Client: The surface my binder covers is a largely helical face of the Smr domain-containing protein from Mycoplasmatota.
Target sequence: MRFKIDLHGYNVEQALSKLILGLFQAKEQDYDYLEIITGKGTGAMQVTVEQFLEDENLEYYIEREGCYIVNLSYYGDSDYID
My starting design, a 63-residue minibinder: GSEEEDAELELTAADSSTDREILEELMSVAAKYAPKYDKLSPDMRRLLEKMMRQIEVFAKEEQ

Predicted complex (target, then binder):
């Protein structure tokens, strides 16, 4: 189940607040994934999202340009060994 | 010119209205969970602390 955060139309500070709120709510409600939509052609927003996710030590992948899928499942982020 | 001023005024007004909505949401969630801070997981505590920093950012803009 994916918790969706749509960042279209926000500036960076607004987007950070929406990311914090959405991540908190998704974890509190036991969502497995976070879906973050930044829109295309917004490099500053994409950097902002990537920095936020890296700061939170979250695993993510880019499903398509402007769409991040974040794994919120309990297992393995701190124990990842190749 | 006048287009630039109109765009900045509209952007500023939209930012202020959106900022207030985000501030209200931040405050609502923080008020609900701050009394329970010691019962939250470490990750949730960290996120709540980030919410409080964002509240300060937007609240200072109104001053």
């Amino acid at each position: 189940m994916r918790f969706k955060i749509d960042l279209h139309g926000y500036n960076v500070e607004q987007a950070l607040s929406k990311l914090i709120l959405g991540l908190f709510q998704a974890k509190e409600q036991d969502y497995d994934y976070l879906e973050i939509i930044t829109g295309k052609g917004t490099g500053a927003m994409q950097v902002t999202v990537e920095q936020f996710l890296e700061d939170e030590n979250l695993e993510y992948y880019i499903e398509r340009e402007g769409c991040y899928i974040v794994n919120l499942s309990y297992y393995g982020d701190s124990d990842y060994i190749d | 010119g006048s287009e630039e001023e109109d765009a900045e005024l509209e952007l500023t007004a939209a930012d202020s209205s959106t900022d207030r909505e985000i501030l209200e949401e931040l405050m609502s969630v923080a008020a609900k969970y701050a009394p329970k801070y010691d019962k939250l997981s470490p990750d949730m505590r960290r996120l709540l602390e980030k919410m409080m920093r964002q509240i300060e950012v937007f609240a200072k803009e109104e001053q």

Consultant: That face runs from the target's Y10 and Q14, across nonpolar I20, L21 and F24, to charged K27, E28, D55 and E56. Two binder helices lie against it. Every structure and binding effect here is computed, with nothing measured.

Client: Take T18->K and Y33->K in helix 1. The threonine rests on target Y10 and Q14; the tyrosine touches target F24 and hydrogen-bonds to E28. Is this mutant tighter or looser?

Consultant: Neither; predicted affinity roughly matches the start, which stays. Both lysines keep those partners, adding a hydrogen bond to the target's G9 backbone and a salt bridge to E28. Exposed polar contacts compete with water, which may limit their value.

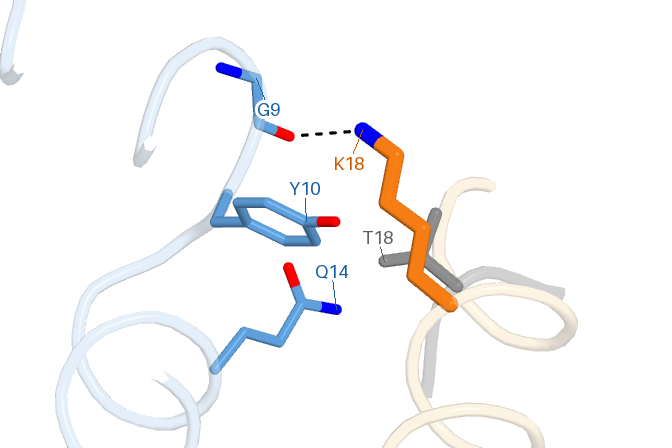
T18->K beside target G9, Y10 and Q14, with the old side chain gray, the new one orange and target residues blue. Only one of the repeated predictions is pictured each time, with dashes for its possible hydrogen bonds; only those that persist from model to model count as bonds in the text.

Client: Now Y33->K with D15->E, whose helix 1 aspartate just grazes target N11 and Q14. Good idea or bad?

Consultant: Neither, really. Predicted binding holds steady, so we keep the start. Binder E15 only brushes target Q14, and K33 again pairs with target E28, seemingly an even trade for tyrosine.

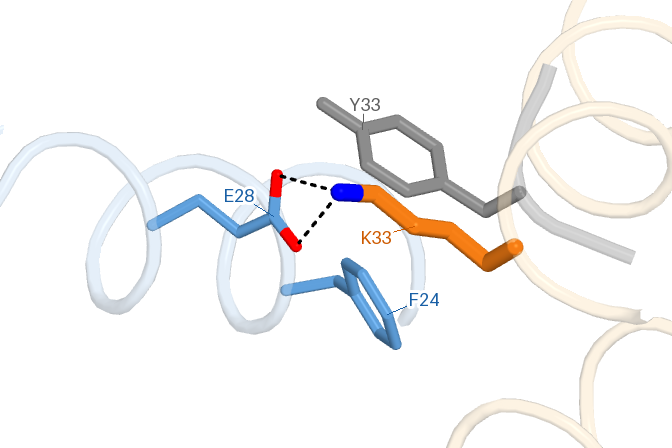
Y33->K with target F24 and E28.

Client: In helix 2, P42 has no lasting contact and D43 forms a salt bridge with target K27. Does P42->K with D43->T improve binding, or is it a liability?

Consultant: It improves predicted binding, making this the best design so far. Binder K42 touches target D79, while T43 lies against target Y75 and G76 and hydrogen-bonds to D79, including through its backbone. A neutral hydroxyl plausibly suits that acidic neighbor better than a carboxylate, though the mutations share the credit.

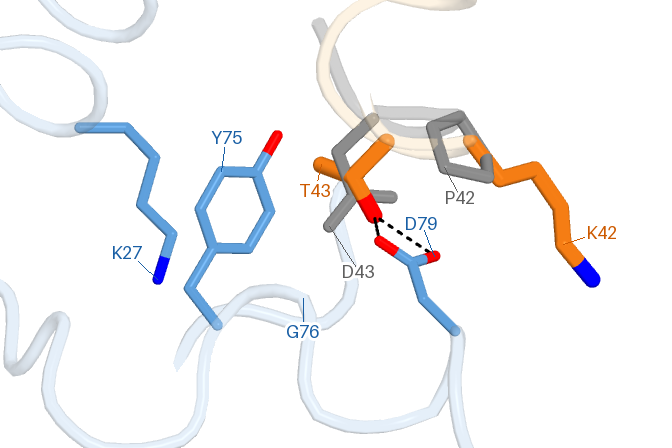
D43->T and P42->K with target K27, Y75, G76 and D79.

Client: On that design, T18->K and D19->N, in helix 1. The threonine touches target Y10 and the aspartate hydrogen-bonds to Q14. Tighter or looser?

Consultant: Neither in the prediction, so neither mutation is kept. Asparagine preserves the bond to Q14, and lysine again reaches the target's G9 backbone. Binder E25 loses its salt bridge to target K18, perhaps offsetting any gain.

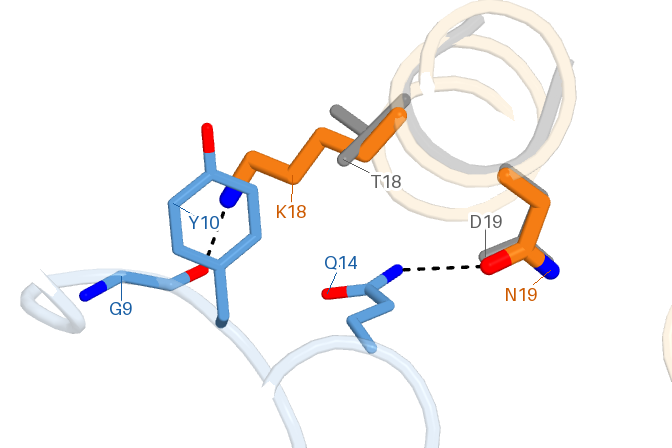
T18->K and D19->N with target G9, Y10 and Q14.

Client: What about D15->E, D19->N, Y33->K and F58->L? D15 currently has no stable partner, D19 and Y33 bind as before, and F58 in helix 2 lies on target E13 and Q14. Good idea or bad?

Consultant: Good idea; predicted affinity rises, and all four carry forward in the best design so far. Binder E15 gains a backbone hydrogen bond with target Q14, N19 keeps its bond, K33 pairs with target E28, and L58 only skims target E13 and S17. The first three appeared in neutral mutants, hinting that leucine fits this polar patch better, but nothing isolates it.

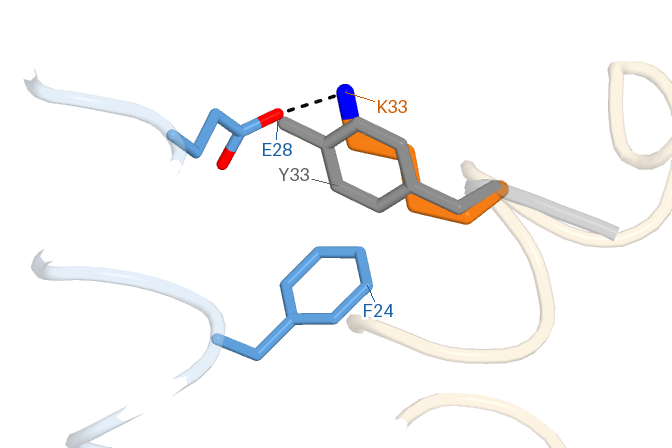
Y33->K beside target F24 and E28.

Client: Next, L48->V and Q54->R in helix 2. L48 brushes target F24; Q54 hydrogen-bonds to target E13 and S17 and touches I20. Improvement or liability?

Consultant: A large predicted liability, so it is dropped. Valine meets F24 and arginine forms a salt bridge with E13, but binder K50 loses its bridge to target D55. Arginine may be an awkward fit where neutral glutamine sits comfortably, though valine's weaker helix preference could also matter.

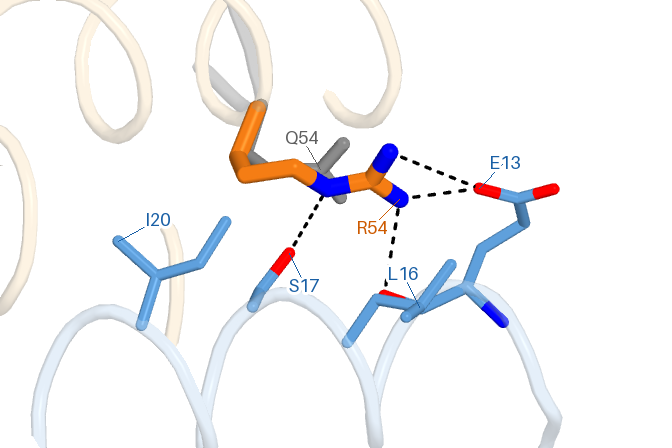
Q54->R with target E13, L16, S17 and I20.

Client: Consider E5->A, S16->A, K42->P and T43->D. The first two, in helix 1, have no regular target contact. K42 grazes target D79 and D82, and T43 hydrogen-bonds to D79. Tighter or looser?

Consultant: Looser in the prediction, so we keep the best design so far. The alanines and proline make no lasting contact. Aspartate bonds to target Y75 and G76 but lets go of D79. This reverses the earlier favorable pair, supporting the idea that the hold on D79 matters.

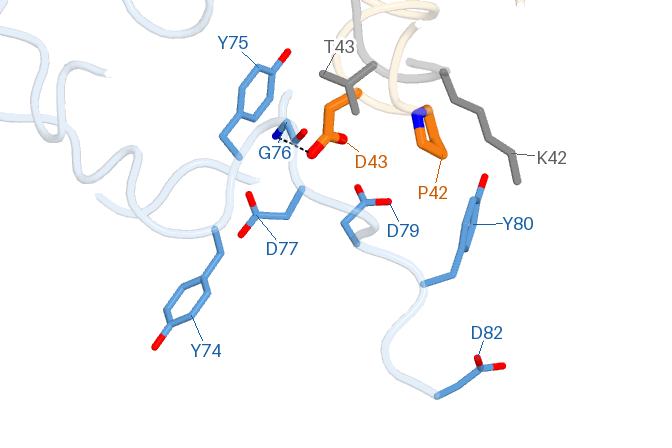
T43->D and K42->P with target Y75, G76, D79 and D82.

Client: E15->R, K42->Q, K50->L and Q54->E? E15 bonds to target Q14 and K42 skims D79. K50, in helix 2, touches target I20 and pairs with D55 and E56, while Q54 bonds to E13 and S17. Good idea or bad?

Consultant: Bad idea; predicted binding drops sharply and the mutant is discarded. It has no reliable modelled position, so new contacts are unknown. Removing lysine's salt bridges and putting an acid beside target E13 are plausible causes.

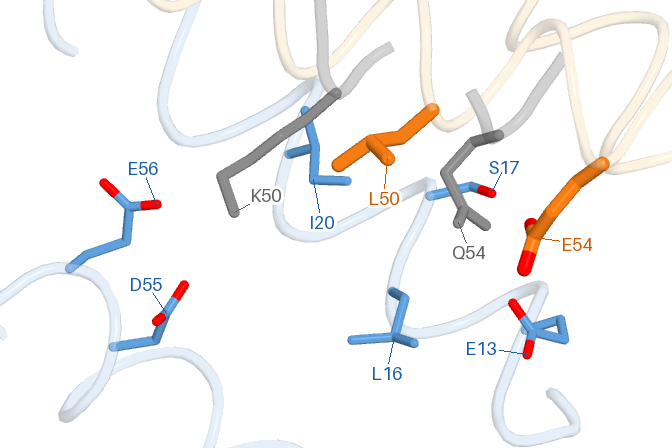
Q54->E and K50->L laid onto the earlier design's pose, with target E13, S17, I20, D55 and E56.

Client: Then E25->I, K33->M, R46->L and K50->L. In helix 1, E25 and K33 pair with target K18 and E28; in helix 2, R46 pairs with target E56, and K50 with D55 and E56. Improvement or liability?

Consultant: A severe predicted liability, also dropped. Binder I25, M33 and L50 still touch target L21, F24 and I20 respectively, while L46 loses contact. Those salt bridges all vanish, suggesting that nonpolar contact alone serves this charged rim poorly.

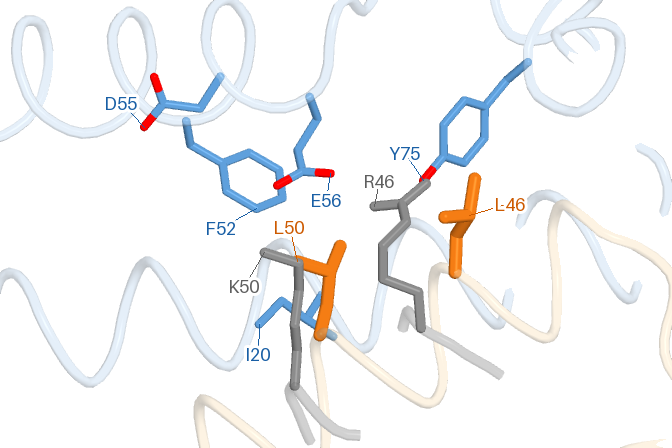
K50->L and R46->L with target I20, F52, D55 and E56.

Client: How about I22->Y, S41->P, R46->I and L58->F? I22 in helix 1 touches target Y10, Q14 and K18. Loop residue S41 hydrogen-bonds to target D79, R46 pairs with E56, and L58 skims E13 and S17. Tighter or looser?

Consultant: Far looser by prediction, so nothing is kept. Tyrosine bonds to target Y10 and phenylalanine lies against E13, Q14 and S17. However, proline lacks serine's hydroxyl and isoleucine loses E56. Those losses may outweigh the added aromatic contact.

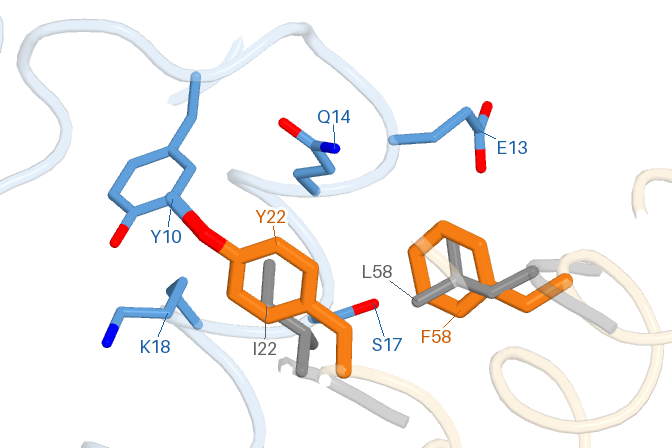
I22->Y and L58->F with target Y10, E13, Q14, S17 and K18.

Client: Take E25->G, L26->A, K50->E and L58->F. E25 and L26 in helix 1 cover target L21, K50 pairs with target D55 and E56, and L58 sits lightly by E13. Good idea or bad?

Consultant: Bad idea; predicted binding falls steeply, and we pass on it. No dependable pose emerges. Glutamate would face the target's acids, and the smaller residues would uncover L21, with glycine possibly loosening the helix too.

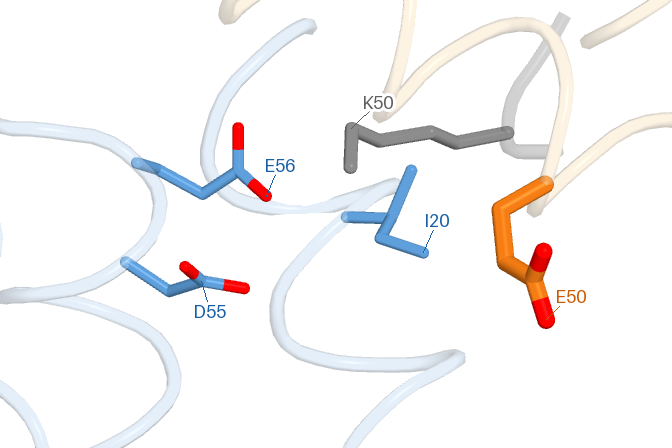
K50->E with target I20, D55 and E56.

Client: Now K42->F, L47->F, K50->R and M51->D, all in helix 2. K42 grazes target D79 and K50 pairs with D55 and E56. L47 touches target L23, F24 and Y75; M51 touches L21 and F24. Improvement or liability?

Consultant: A major predicted liability, and not kept. Its placement is uncertain, but burying aspartate against nonpolar residues is probably costly, and phenylalanine may crowd position 47. Arginine preserves the charge at 50; its own effect cannot be separated.

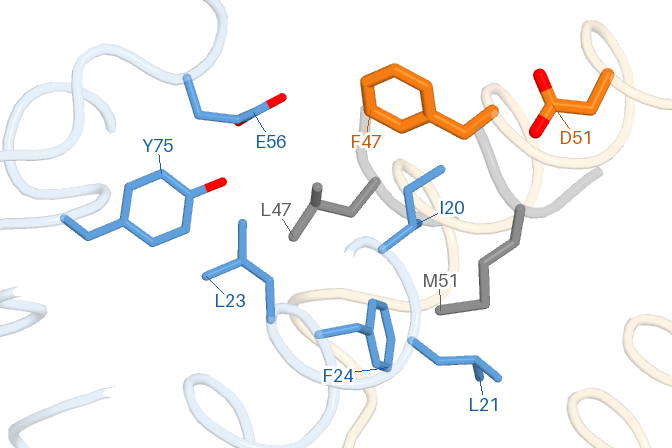
L47->F and M51->D laid onto the earlier design's pose, with target I20, L21, L23, F24 and Y75.

Client: M44->R and L58->R? M44 in helix 2 lies against target F24, K27 and E28, and L58 brushes E13 and S17. Tighter or looser?

Consultant: Looser, the model says, so both are left out. The arginines form salt bridges with target E28 and E13, yet binder E15, T18 and N19 all lose target Q14. New charge pairs apparently fail to compensate, and methionine may suit F24 better.

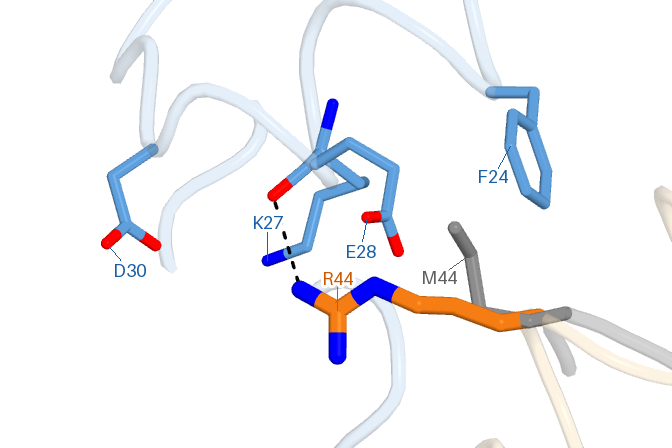
M44->R with target F24, K27 and E28.

Client: At that same methionine, M44->G, together with V57->I, whose helix 2 valine touches target E13. Good idea or bad?

Consultant: Bad idea; predicted binding drops, and the best design so far stands. Isoleucine keeps E13, but glycine hardly reaches target F24. Together with the arginine mutant, this suggests position 44 favors a substantial nonpolar side chain.

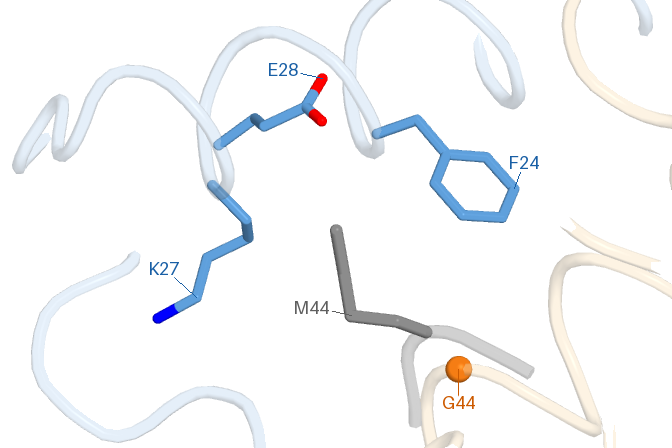
M44->G with target F24, K27 and E28.

Client: Consider T18->N, V29->M, M51->W and E61->N. T18 touches target Y10 and Q14. V29 in helix 1 and M51 both meet target L21 and F24, while E61 in helix 2 grazes E13. Improvement or liability?

Consultant: A large predicted liability, so it is dropped. The model cannot settle on a binding position. Enlarging two residues that share the same nonpolar patch may overfill it.

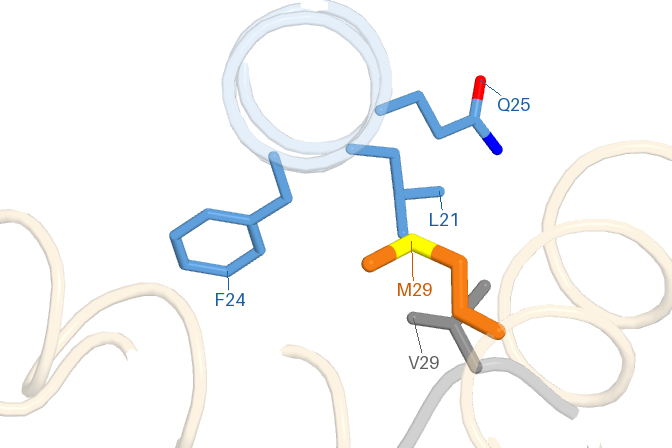
V29->M with target L21, F24 and Q25.

Client: E15->L, I22->D, K42->R and L58->K? E15 bonds to target Q14, and I22 lies on Y10, Q14 and K18. K42 and L58 lightly touch target D79 and E13 respectively. Tighter or looser?

Consultant: Much looser as predicted, and not adopted. Without a trustworthy pose I can only infer a cause: aspartate at 22 puts a short, charged group where isoleucine supplies nonpolar contact.

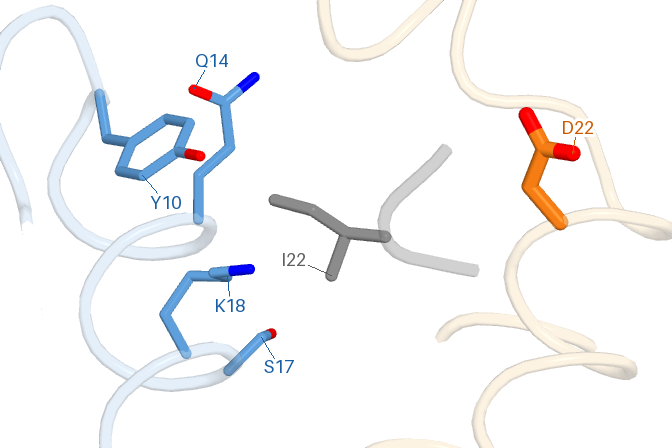
I22->D laid onto the earlier design's pose, with target Y10, Q14, S17 and K18.

Client: What of E25->D, T43->H, M51->I and L58->S? E25 pairs with target K18, T43 bonds to D79, M51 covers L21 and F24, and L58 skims E13. Good idea or bad?

Consultant: Bad idea; predicted binding drops a long way, so none is kept. Aspartate loses K18, histidine loses D79, isoleucine shifts to target S17 and I20, and serine has no stable partner. Length and shape seem to matter even where charge or nonpolar character is preserved.

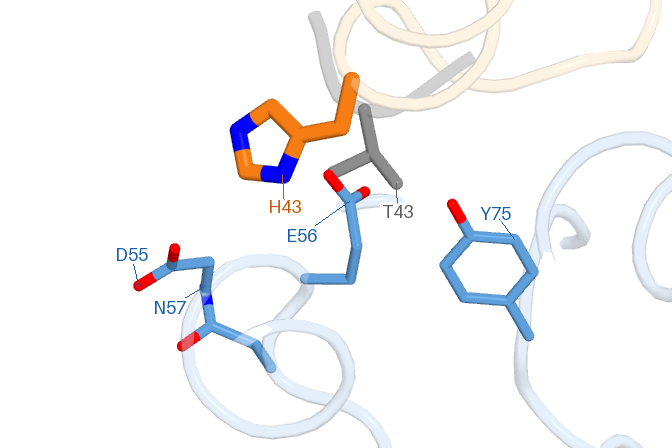
T43->H with the old binder laid onto the new pose, beside target D55, E56, N57 and Y75.

Client: Take K33->R, K42->I, L47->M and L58->F. K33 touches target F24 and pairs with E28, K42 grazes D79, L47 meets L23, F24 and Y75, and L58 brushes E13 and S17. Improvement or liability?

Consultant: A large predicted liability, so it is dropped. Arginine keeps its partners, isoleucine's backbone bonds to target D79, methionine trades Y75 for I20, and phenylalanine lies on E13, Q14 and S17. These contacts don't explain such a fall.

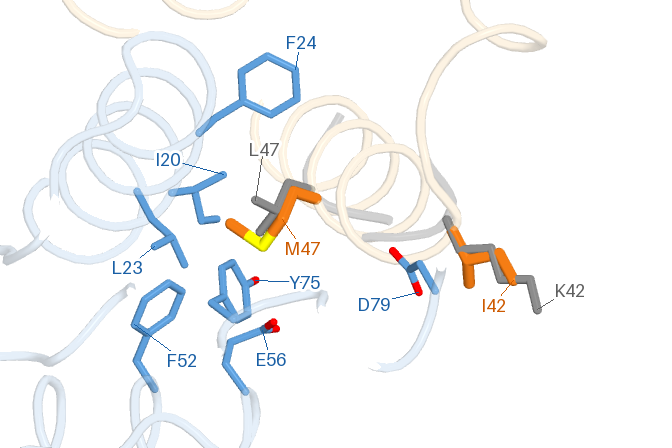
L47->M and K42->I with target I20, L23, F24, Y75 and D79.

Client: Which design is best overall?

Consultant: The one carrying D15->E, D19->N, Y33->K, P42->K, D43->T and F58->L. It is predicted to bind far better than the start, with a confidently modelled interface.
Final sequence: GSEEEDAELELTAAESSTNREILEELMSVAAKKAPKYDKLSKTMRRLLEKMMRQIEVLAKEEQ

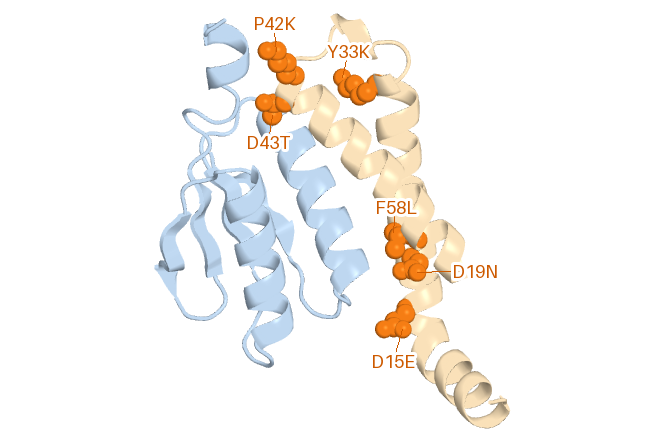
The final complex, with the target pale blue, the binder pale orange and side chains that differ from the start as orange spheres.

Client: So what does this target want from a binder?

Consultant: The predictions favor a nonpolar center over target L21, L23 and F24, supplied by binder L26, V29, M44, L47 and M51, with I22 against target Y10 and Q14. Around it they favor matched charges: binder E25 for target K18, and R46 and K50 for the acidic D55 and E56 patch. Position 33 accepts tyrosine or lysine. Neutral hydrogen-bonding side chains suit the ends, with binder S41 and T43 at target D79, N19 at Q14, and Q54 at E13 and S17.

They disfavor charges, glycine or bulky rings in the center, acids facing the target's acids, and nonpolar replacements for the rim's salt bridges. Phenylalanine at 58 adds contact without any sign of benefit over leucine. Since the mutations always come in groups, these preferences for single positions remain inferences.